Scientist: The target is an ASCH domain-containing protein from Eubacteriales.

Target sequence: MRPSDIIIKRFSDLANSEQAMCVGVRPRKAYHDGIAGEIIGFTYDIVLPSRKYERISLIIEGDAIIDPELFKTENISVPIENIKNFEGKWYKNQQMADYGLSCKATGFVICKEVKL

Starting minibinder: GEPPIRVILYPDASSPRQHAAVERIIERLREAGLNLEFDVYESPAGSNLFEVFLEDGNLIVYYNARGDEADTVARQLLAILRAMLEYRRRKAQ

Backbone model:
Amino acid sequence: MRPSDIIIKRFSDLANSEQAMCVGVRPRKAYHDGIAGEIIGFTYDIVLPSRKYERISLIIEGDAIIDPELFKTENISVPIENIKNFEGKWYKNQQMADYGLSCKATGFVICKEVKL
Amino acid sequence: GEPPIRVILYPDASSPRQHAAVERIIERLREAGLNLEFDVYESPAGSNLFEVFLEDGNLIVYYNARGDEADTVARQLLAILRAMLEYRRRKAQ
């Protein structure tokens, strides 16, 4: 059994928390004959405070839940919770020294903001 | 005493420049006399990520240090750390 055969189904098992921090959003495009086409979803840059602030990427199809423009002008993190239908799979390619984690979900909820 | 504020720094594993910047930032922050605790971890090699997290209990402040010089980052972090300490003081009342 390889690490890539293991699927993480509960976000809290990965994150040791029901909550996380979103620090970026990038569009995910469909490809047609090797050419990028329409936006089909977004990749969210997620940080896990209870896992040494390690970063993961979370893919969610559909419209942006957080406006990607929010992250371009300020040092902003958006607290999130209730990640729905989470699935995490380990992967490794020739360029990687260790395994990475590929994550997808169908949605999440934005927590109340704390302002300084 | 009061607990230290944690300063978590994430330079790119493959960037000598960012690691040198981390050392310089820590030096500058220690000179300010604040009660801080430092942790240095590494972003994936070649990612060109340089991120900082400031943690005081449940209060976490994110700072993206990519593209900034060490002295600029240190000044910005110091301003934020002083604001976090003032917030701590207000909540204790």
């Amino acid at each position: 059994m390889r690490p890539s055969d293991i699927i993480i189904k509960r976000f809290s098992d990965l994150a040791n928390s029901e909550q996380a921090m979103c620090v970026g959003v990038r569009p995910r495009k469909a490809y047609h004959d090797g050419i990028a086409g329409e936006i089909i979803g977004f990749t969210y840059d997620i940080v896990l405070p209870s896992r040494k602030y390690e970063r993961i990427s979370l893919i969610i199809e559909g419209d942006a839940i957080i406006d990607p423009e929010l992250f371009k002008t300020e040092n902003i993190s958006v607290p999130i919770e209730n990640i729905k239908n989470f699935e995490g799979k380990w992967y490794k390619n020739q360029q990687m020294a260790d395994y990475g984690l590929s994550c997808k979900a169908t949605g999440f909820v934005i927590c109340k903001e704390v302002k300084l | 005493g009061e607990p230290p504020i944690r300063v978590i720094l994430y330079p790119d594993a493959s960037s000598p420049r960012q690691h040198a910047a981390v050392e310089r930032i820590i030096e500058r922050l220690r000179e300010a006399g604040l009660n801080l605790e430092f942790d240095v971890y590494e972003s994936p090699a070649g990612s060109n990520l340089f991120e900082v997290f400031l943690e005081d209990g449940n209060l976490i402040v994110y700072y993206n240090a990519r593209g900034d010089e060490a002295d600029t980052v240190a000044r910005q972090l110091l301003a934020i750390l002083r604001a976090m300490l003032e917030y701590r003081r207000r909540k204790a009342q």

All structures and outcomes here are computed predictions, unverified by measurement.

Binder loop residue Asn58 has no steady target contact. Does p.Asn58Asp leave affinity intact?

Colleague: Yes, predicted affinity is about the same. Aspartate makes no steady contact either, which may explain why its charge is tolerated. The starting design stays.

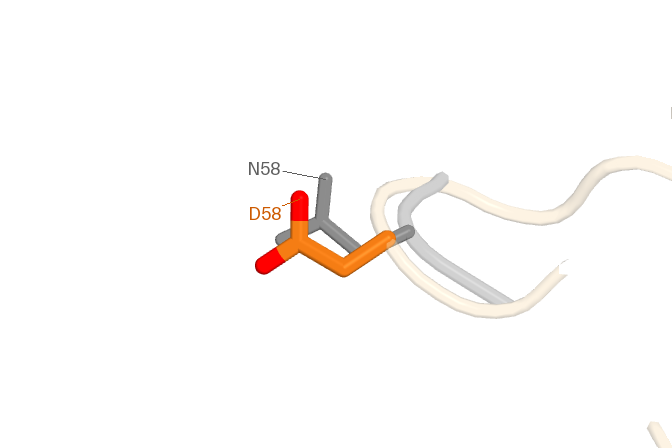
The p.Asn58Asp site, with the old side chain gray and the new orange; target residues, blue in close-ups, are too distant to appear. These views use one predicted model apiece and draw its polar contacts as dashes; the text follows the consensus of the predictions, so the two can differ.

Scientist: Tyr10, in the binder's first strand, hydrogen-bonds to the backbone of target Lys52 and rests against target Tyr53. Will the p.Tyr10Arg variant bind worse?

Colleague: No, it is predicted to bind far better. Arginine still lies against target Tyr53, hydrogen-bonds to that residue's backbone and forms a salt bridge with target Glu54. Binder Tyr41 also meets Tyr53. A long, positive side chain probably suits this acidic neighbor. The edit is carried forward.

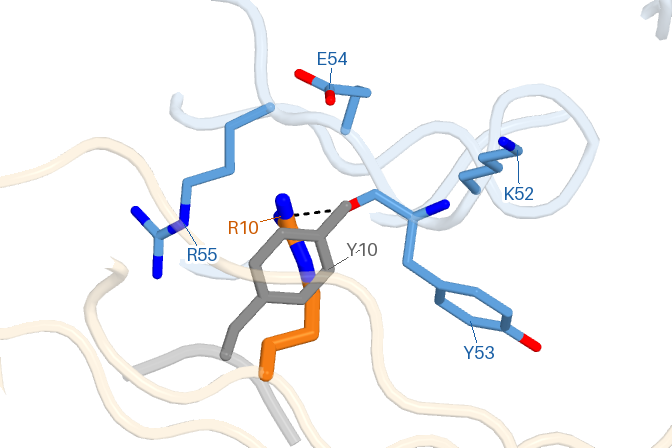
The p.Tyr10Arg edit with target Lys52, Tyr53, Glu54 and Arg55.

Scientist: Binder loop residue Arg66 has no lasting target contact. Is p.Arg66Thr a downgrade from the best design so far?

Colleague: Yes, a large predicted downgrade. Threonine also lacks a partner, and binder Tyr62 loses contact with target Asn75. The contacts at position 66 don't explain this.

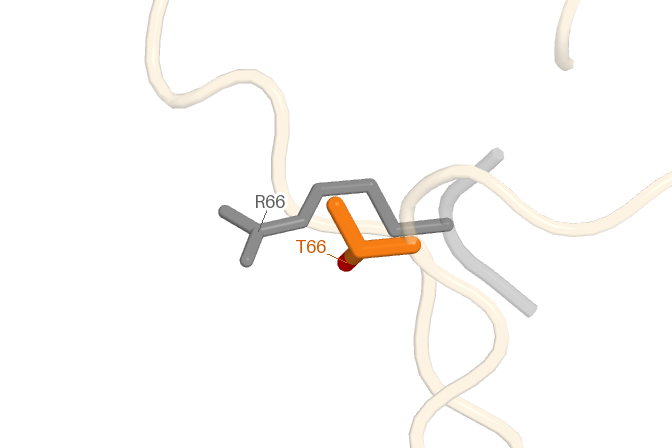
The p.Arg66Thr site, with no target residue close enough to draw.

Scientist: In the best design so far, binder Asn58 has a backbone hydrogen bond with target Lys115. How does p.Asn58His affect complex formation?

Colleague: It is predicted to be strongly disfavored. The bond disappears and the binder shifts, separating its Ile60 from target Pro49 and Tyr53, and its Tyr62 from target Asn75. Since aspartate was tolerated earlier, the bulkier ring may be the problem.

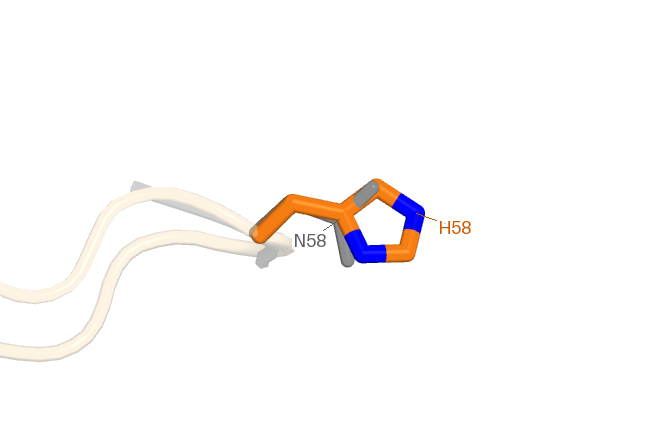
The p.Asn58His site, with the earlier binder laid onto the variant's pose.

Scientist: Glu51, in the binder's third strand, forms a salt bridge with target Arg55. How does p.Glu51Asp alter the interaction?

Colleague: The modelled interaction is enhanced. Aspartate keeps the bridge, while binder Tyr62 gains a hydrogen bond to target Arg55 and binder Arg10 gains one to the target's Lys52 backbone. Binder Tyr41 leaves target Tyr53. The shorter acid may hold Arg55 in a better position. This edit is kept alongside Arg10.

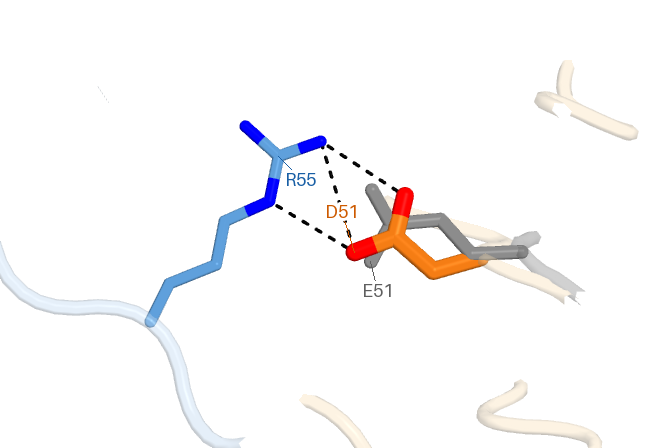
The p.Glu51Asp edit with target Arg55.

Scientist: Binder Phe53, in strand three, touches target Met21, Val47 and Tyr53. In strand four, binder Ile60 touches target Met21, Pro49 and Tyr53, and binder Asn64 has a backbone hydrogen bond with target Asn75. Will p.Phe53Ile, p.Ile60Glu and p.Asn64Tyr together let the binder engage more strongly?

Colleague: No, much less strongly, by prediction. No reliable binding arrangement emerges. Burying a charge in a hydrophobic patch is plausibly costly, but the edits' effects cannot be separated.

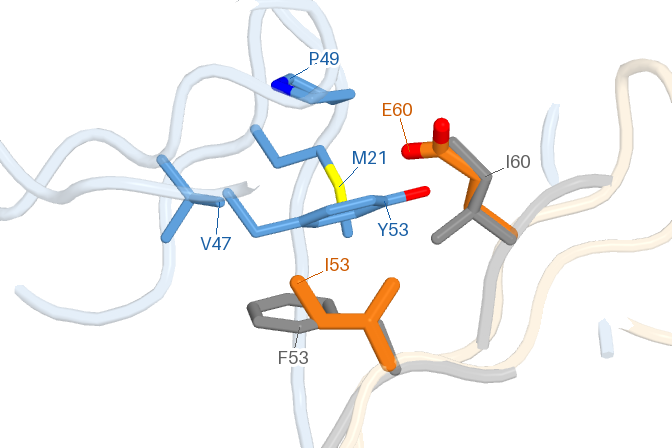
The p.Ile60Glu and p.Phe53Ile edits laid onto the earlier pose, with target Met21, Val47, Pro49 and Tyr53.

Scientist: Binder Leu59, in strand four, touches target Leu116. Does p.Leu59Tyr, with p.Phe53Val and p.Asn64Ser at the sites just described, leave affinity intact?

Colleague: No, predicted affinity drops sharply, and the binder's placement becomes uncertain. Valine may underfill the space phenylalanine occupied, though any of these edits could contribute.

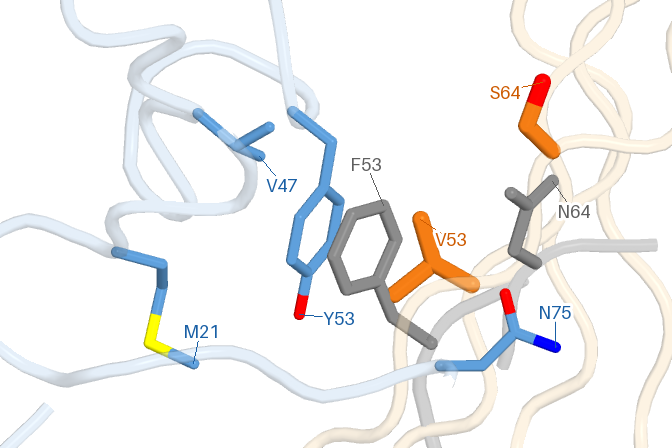
The p.Phe53Val and p.Asn64Ser edits with target Met21, Val47, Tyr53 and Asn75.

Scientist: On the binder's strands, Tyr41 touches target Lys52, Glu55 hydrogen-bonds to target Tyr53, and Tyr63 touches target Asn75. Will a variant with p.Tyr41Glu, p.Glu55Leu and p.Tyr63Ser bind worse?

Colleague: Yes, it is expected to bind far worse, with no dependable docking position. Removing two rings and a hydrogen-bonding group probably strips away support, but no single edit can be blamed.

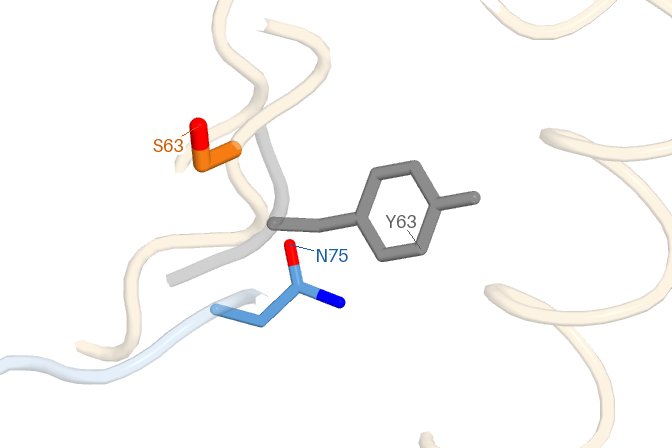
The p.Tyr63Ser edit laid onto the earlier pose, with target Asn75.

Scientist: Binder Ile60 sits against target Met21, Pro49 and Tyr53. Should p.Ile60Leu be considered a downgrade?

Colleague: Yes, a large one in the predictions. Leucine keeps Met21 and Tyr53 but loses Pro49. Binder Leu59 and Tyr87 pick up target Val114, and binder Met84 reaches target Leu116, without compensating. Leucine has the same size but branches differently, so shape appears to matter here.

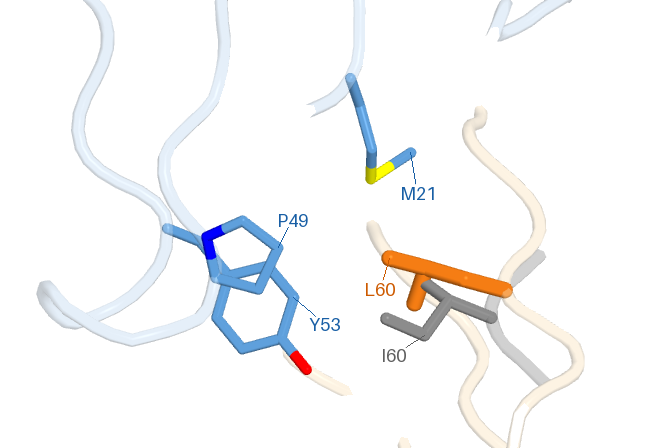
The p.Ile60Leu edit with target Met21, Pro49 and Tyr53.

Scientist: Binder Tyr62, in strand four, touches target Val23 and Asn75 and hydrogen-bonds to target Arg55. What does p.Tyr62Asp do to complex formation?

Colleague: It is predicted to be heavily disfavored. The binder docks differently, with a backbone-to-backbone hydrogen bond between its Asp62 and target Lys52. A short acid probably cannot replace the ring's packing and the hydroxyl's reach.

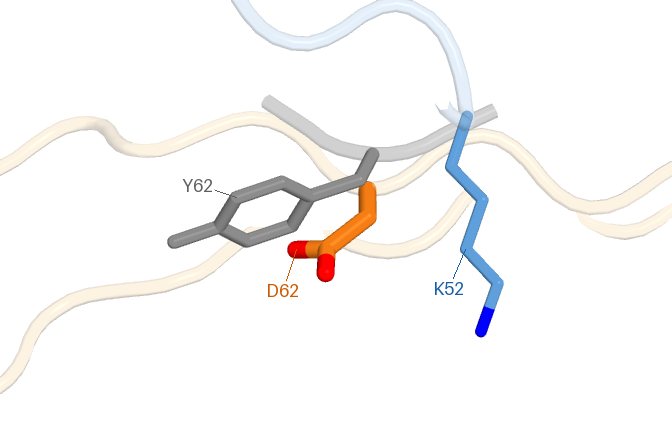
The p.Tyr62Asp edit with target Lys52, the earlier binder laid onto the variant's pose.

Scientist: Binder loop residue Leu49 leans on target Arg55. How does p.Leu49Ala alter the interaction?

Colleague: The computed interaction is diminished. Alanine makes no steady contact, probably because a methyl group is too short to reach the arginine.

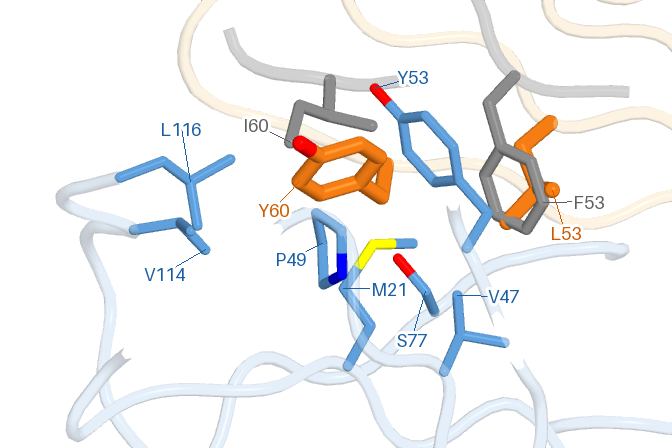
The p.Ile60Tyr and p.Phe53Leu edits with target Met21, Val47, Pro49 and Tyr53.

Scientist: That pair of sites, binder Phe53 and Ile60, covers the patch around target Met21, while binder Glu55 hydrogen-bonds to target Tyr53. In the series, a variant combining p.Phe53Leu, p.Glu55Trp and p.Ile60Tyr comes just before p.Leu49Ala. Will it engage more strongly?

Colleague: No, predicted engagement is much weaker, and no trustworthy arrangement emerges. Resizing three side chains around target Tyr53 may spoil their joint fit, though their shares are unknown. Neither this variant nor p.Leu49Ala is kept.

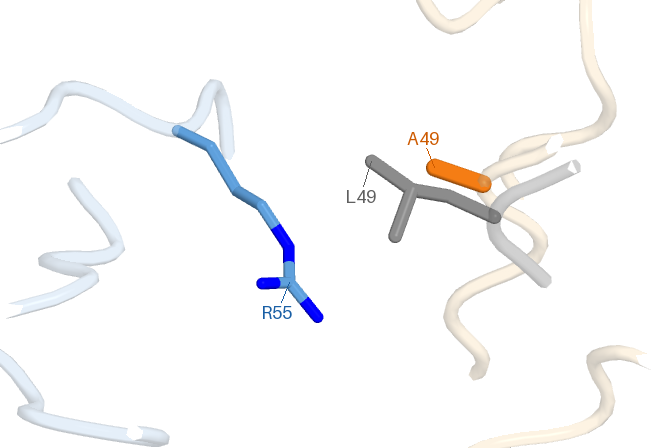
The p.Leu49Ala edit with target Arg55.

Scientist: Binder Tyr62 still contacts target Val23, Arg55 and Asn75. Does p.Tyr62Arg leave affinity intact?

Colleague: No, predicted affinity falls steeply. The binder sits differently, and its arginine finds no steady partner. With either charge faring poorly, losing tyrosine's packing and hydrogen bond is the likely common cause.

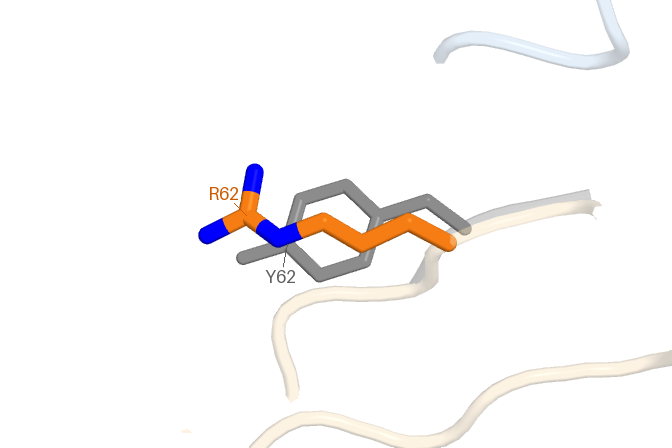
The p.Tyr62Arg site, with the earlier binder laid onto the variant's pose.

Scientist: Back at binder Ile60, against target Met21, Pro49 and Tyr53, will the variant with p.Ile60Tyr alone bind worse?

Colleague: Yes, it is predicted to bind worse, though it suffers less than the leucine variant. Tyrosine keeps the same partners, so the contacts don't explain the drop. Isoleucine's compact shape may simply fit better.

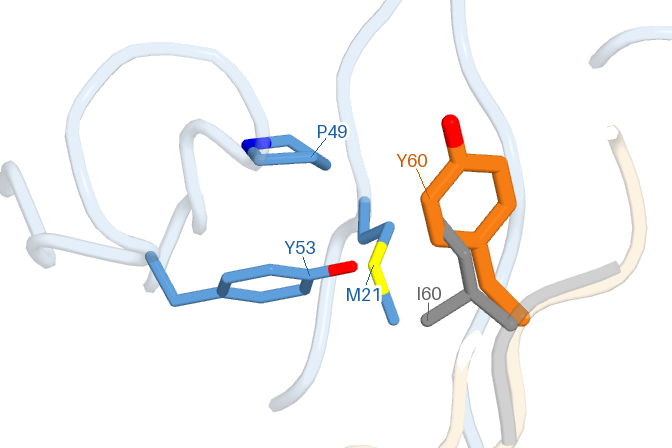
The p.Ile60Tyr edit with target Met21, Pro49 and Tyr53.

Scientist: Binder Phe53 lies against target Met21, Val47 and Tyr53. Is p.Phe53Leu alone a downgrade from the best design so far?

Colleague: Yes, a large predicted downgrade. Leucine keeps Val47 and Tyr53 but misses Met21. Binder Ile60 loses target Tyr53, which binder Arg6 and Tyr41 now contact, and binder Leu59 trades target Leu116 for Val114. The broad ring seems necessary to span this patch.

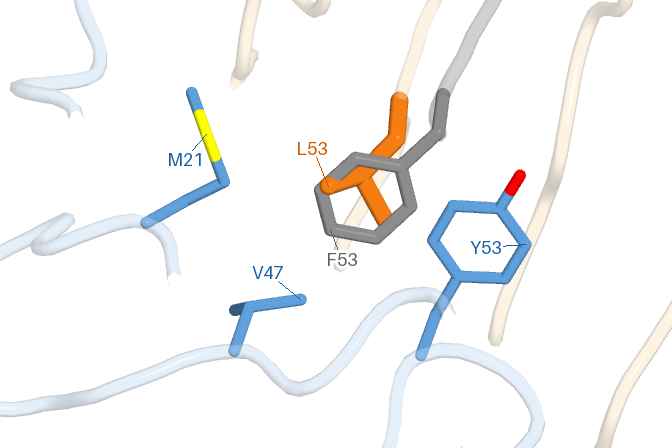
The p.Phe53Leu edit with target Met21, Val47 and Tyr53.

Scientist: Binder Tyr63, in strand four, rests on target Asn75. How does p.Tyr63His affect complex formation?

Colleague: It is predicted to be strongly disfavored, and the binder cannot be placed reliably. The smaller, more polar ring may cover Asn75 poorly, although that contact hardly explains so large an effect.

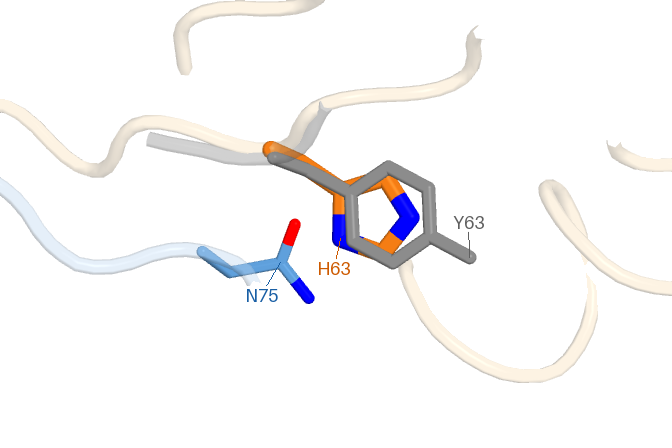
The p.Tyr63His edit laid onto the earlier pose, with target Asn75.

Scientist: Binder Arg10 hydrogen-bonds to the backbones of target Lys52 and Tyr53 and touches target Tyr53 and Glu54. Binder loop residues Asn58 and Asp68 currently lack steady partners. How do p.Arg10Lys, p.Asn58Asp and p.Asp68Lys together alter the interaction?

Colleague: The predicted interaction is enhanced, and all three edits are kept. Lys10 retains those contacts except Glu54, Asp58 has no steady partner, and Lys68 forms a salt bridge with target Glu74. Binder Leu59 and Tyr87 also gain target Val114. Reversing the charge near Glu74 is a plausible contributor, but no variant isolates it.

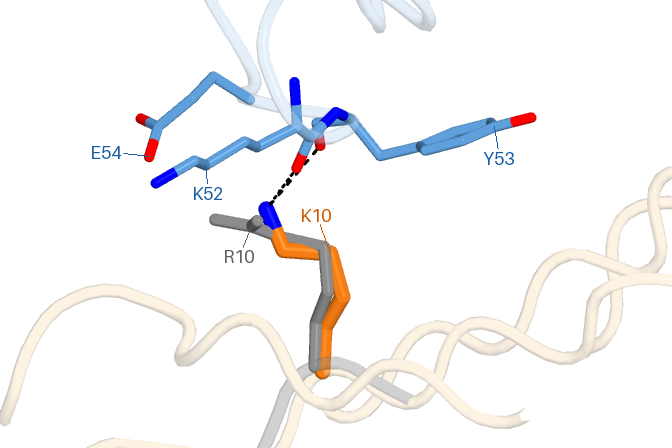
The p.Arg10Lys edit with target Lys52, Tyr53 and Glu54.

Scientist: Which design is best overall?

Colleague: That last variant, predicted to be far better than the start, from which it differs by p.Tyr10Lys, p.Glu51Asp, p.Asn58Asp and p.Asp68Lys.

Its sequence: GEPPIRVILKPDASSPRQHAAVERIIERLREAGLNLEFDVYESPAGSNLFDVFLEDGDLIVYYNARGKEADTVARQLLAILRAMLEYRRRKAQ

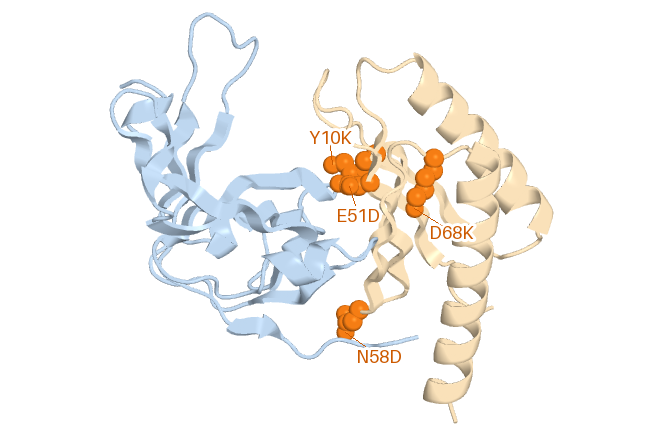
The final complex, target pale blue and binder pale orange, with side chains that differ from the start as orange spheres.

Scientist: What does this target want from a binder?

Colleague: The predictions favor a closely fitted hydrophobic center, with binder Phe53 and Ile60 covering target Met21, Val47, Pro49 and Tyr53. They also favor binder tyrosines at 62 and 63 against target Asn75, and binder Leu49 and the short acid Asp51 at target Arg55. Binder position 10 does well with a long, positive side chain that reaches the target's backbone, and a lysine at 68 may help by pairing with target Glu74.

They argue against shrinking or reshaping the central side chains, even conservatively, replacing either tyrosine, or trimming Leu49. Binder loops need care too: histidine at 58 and threonine at 66 are both predicted to be costly, although those positions make little or no direct contact.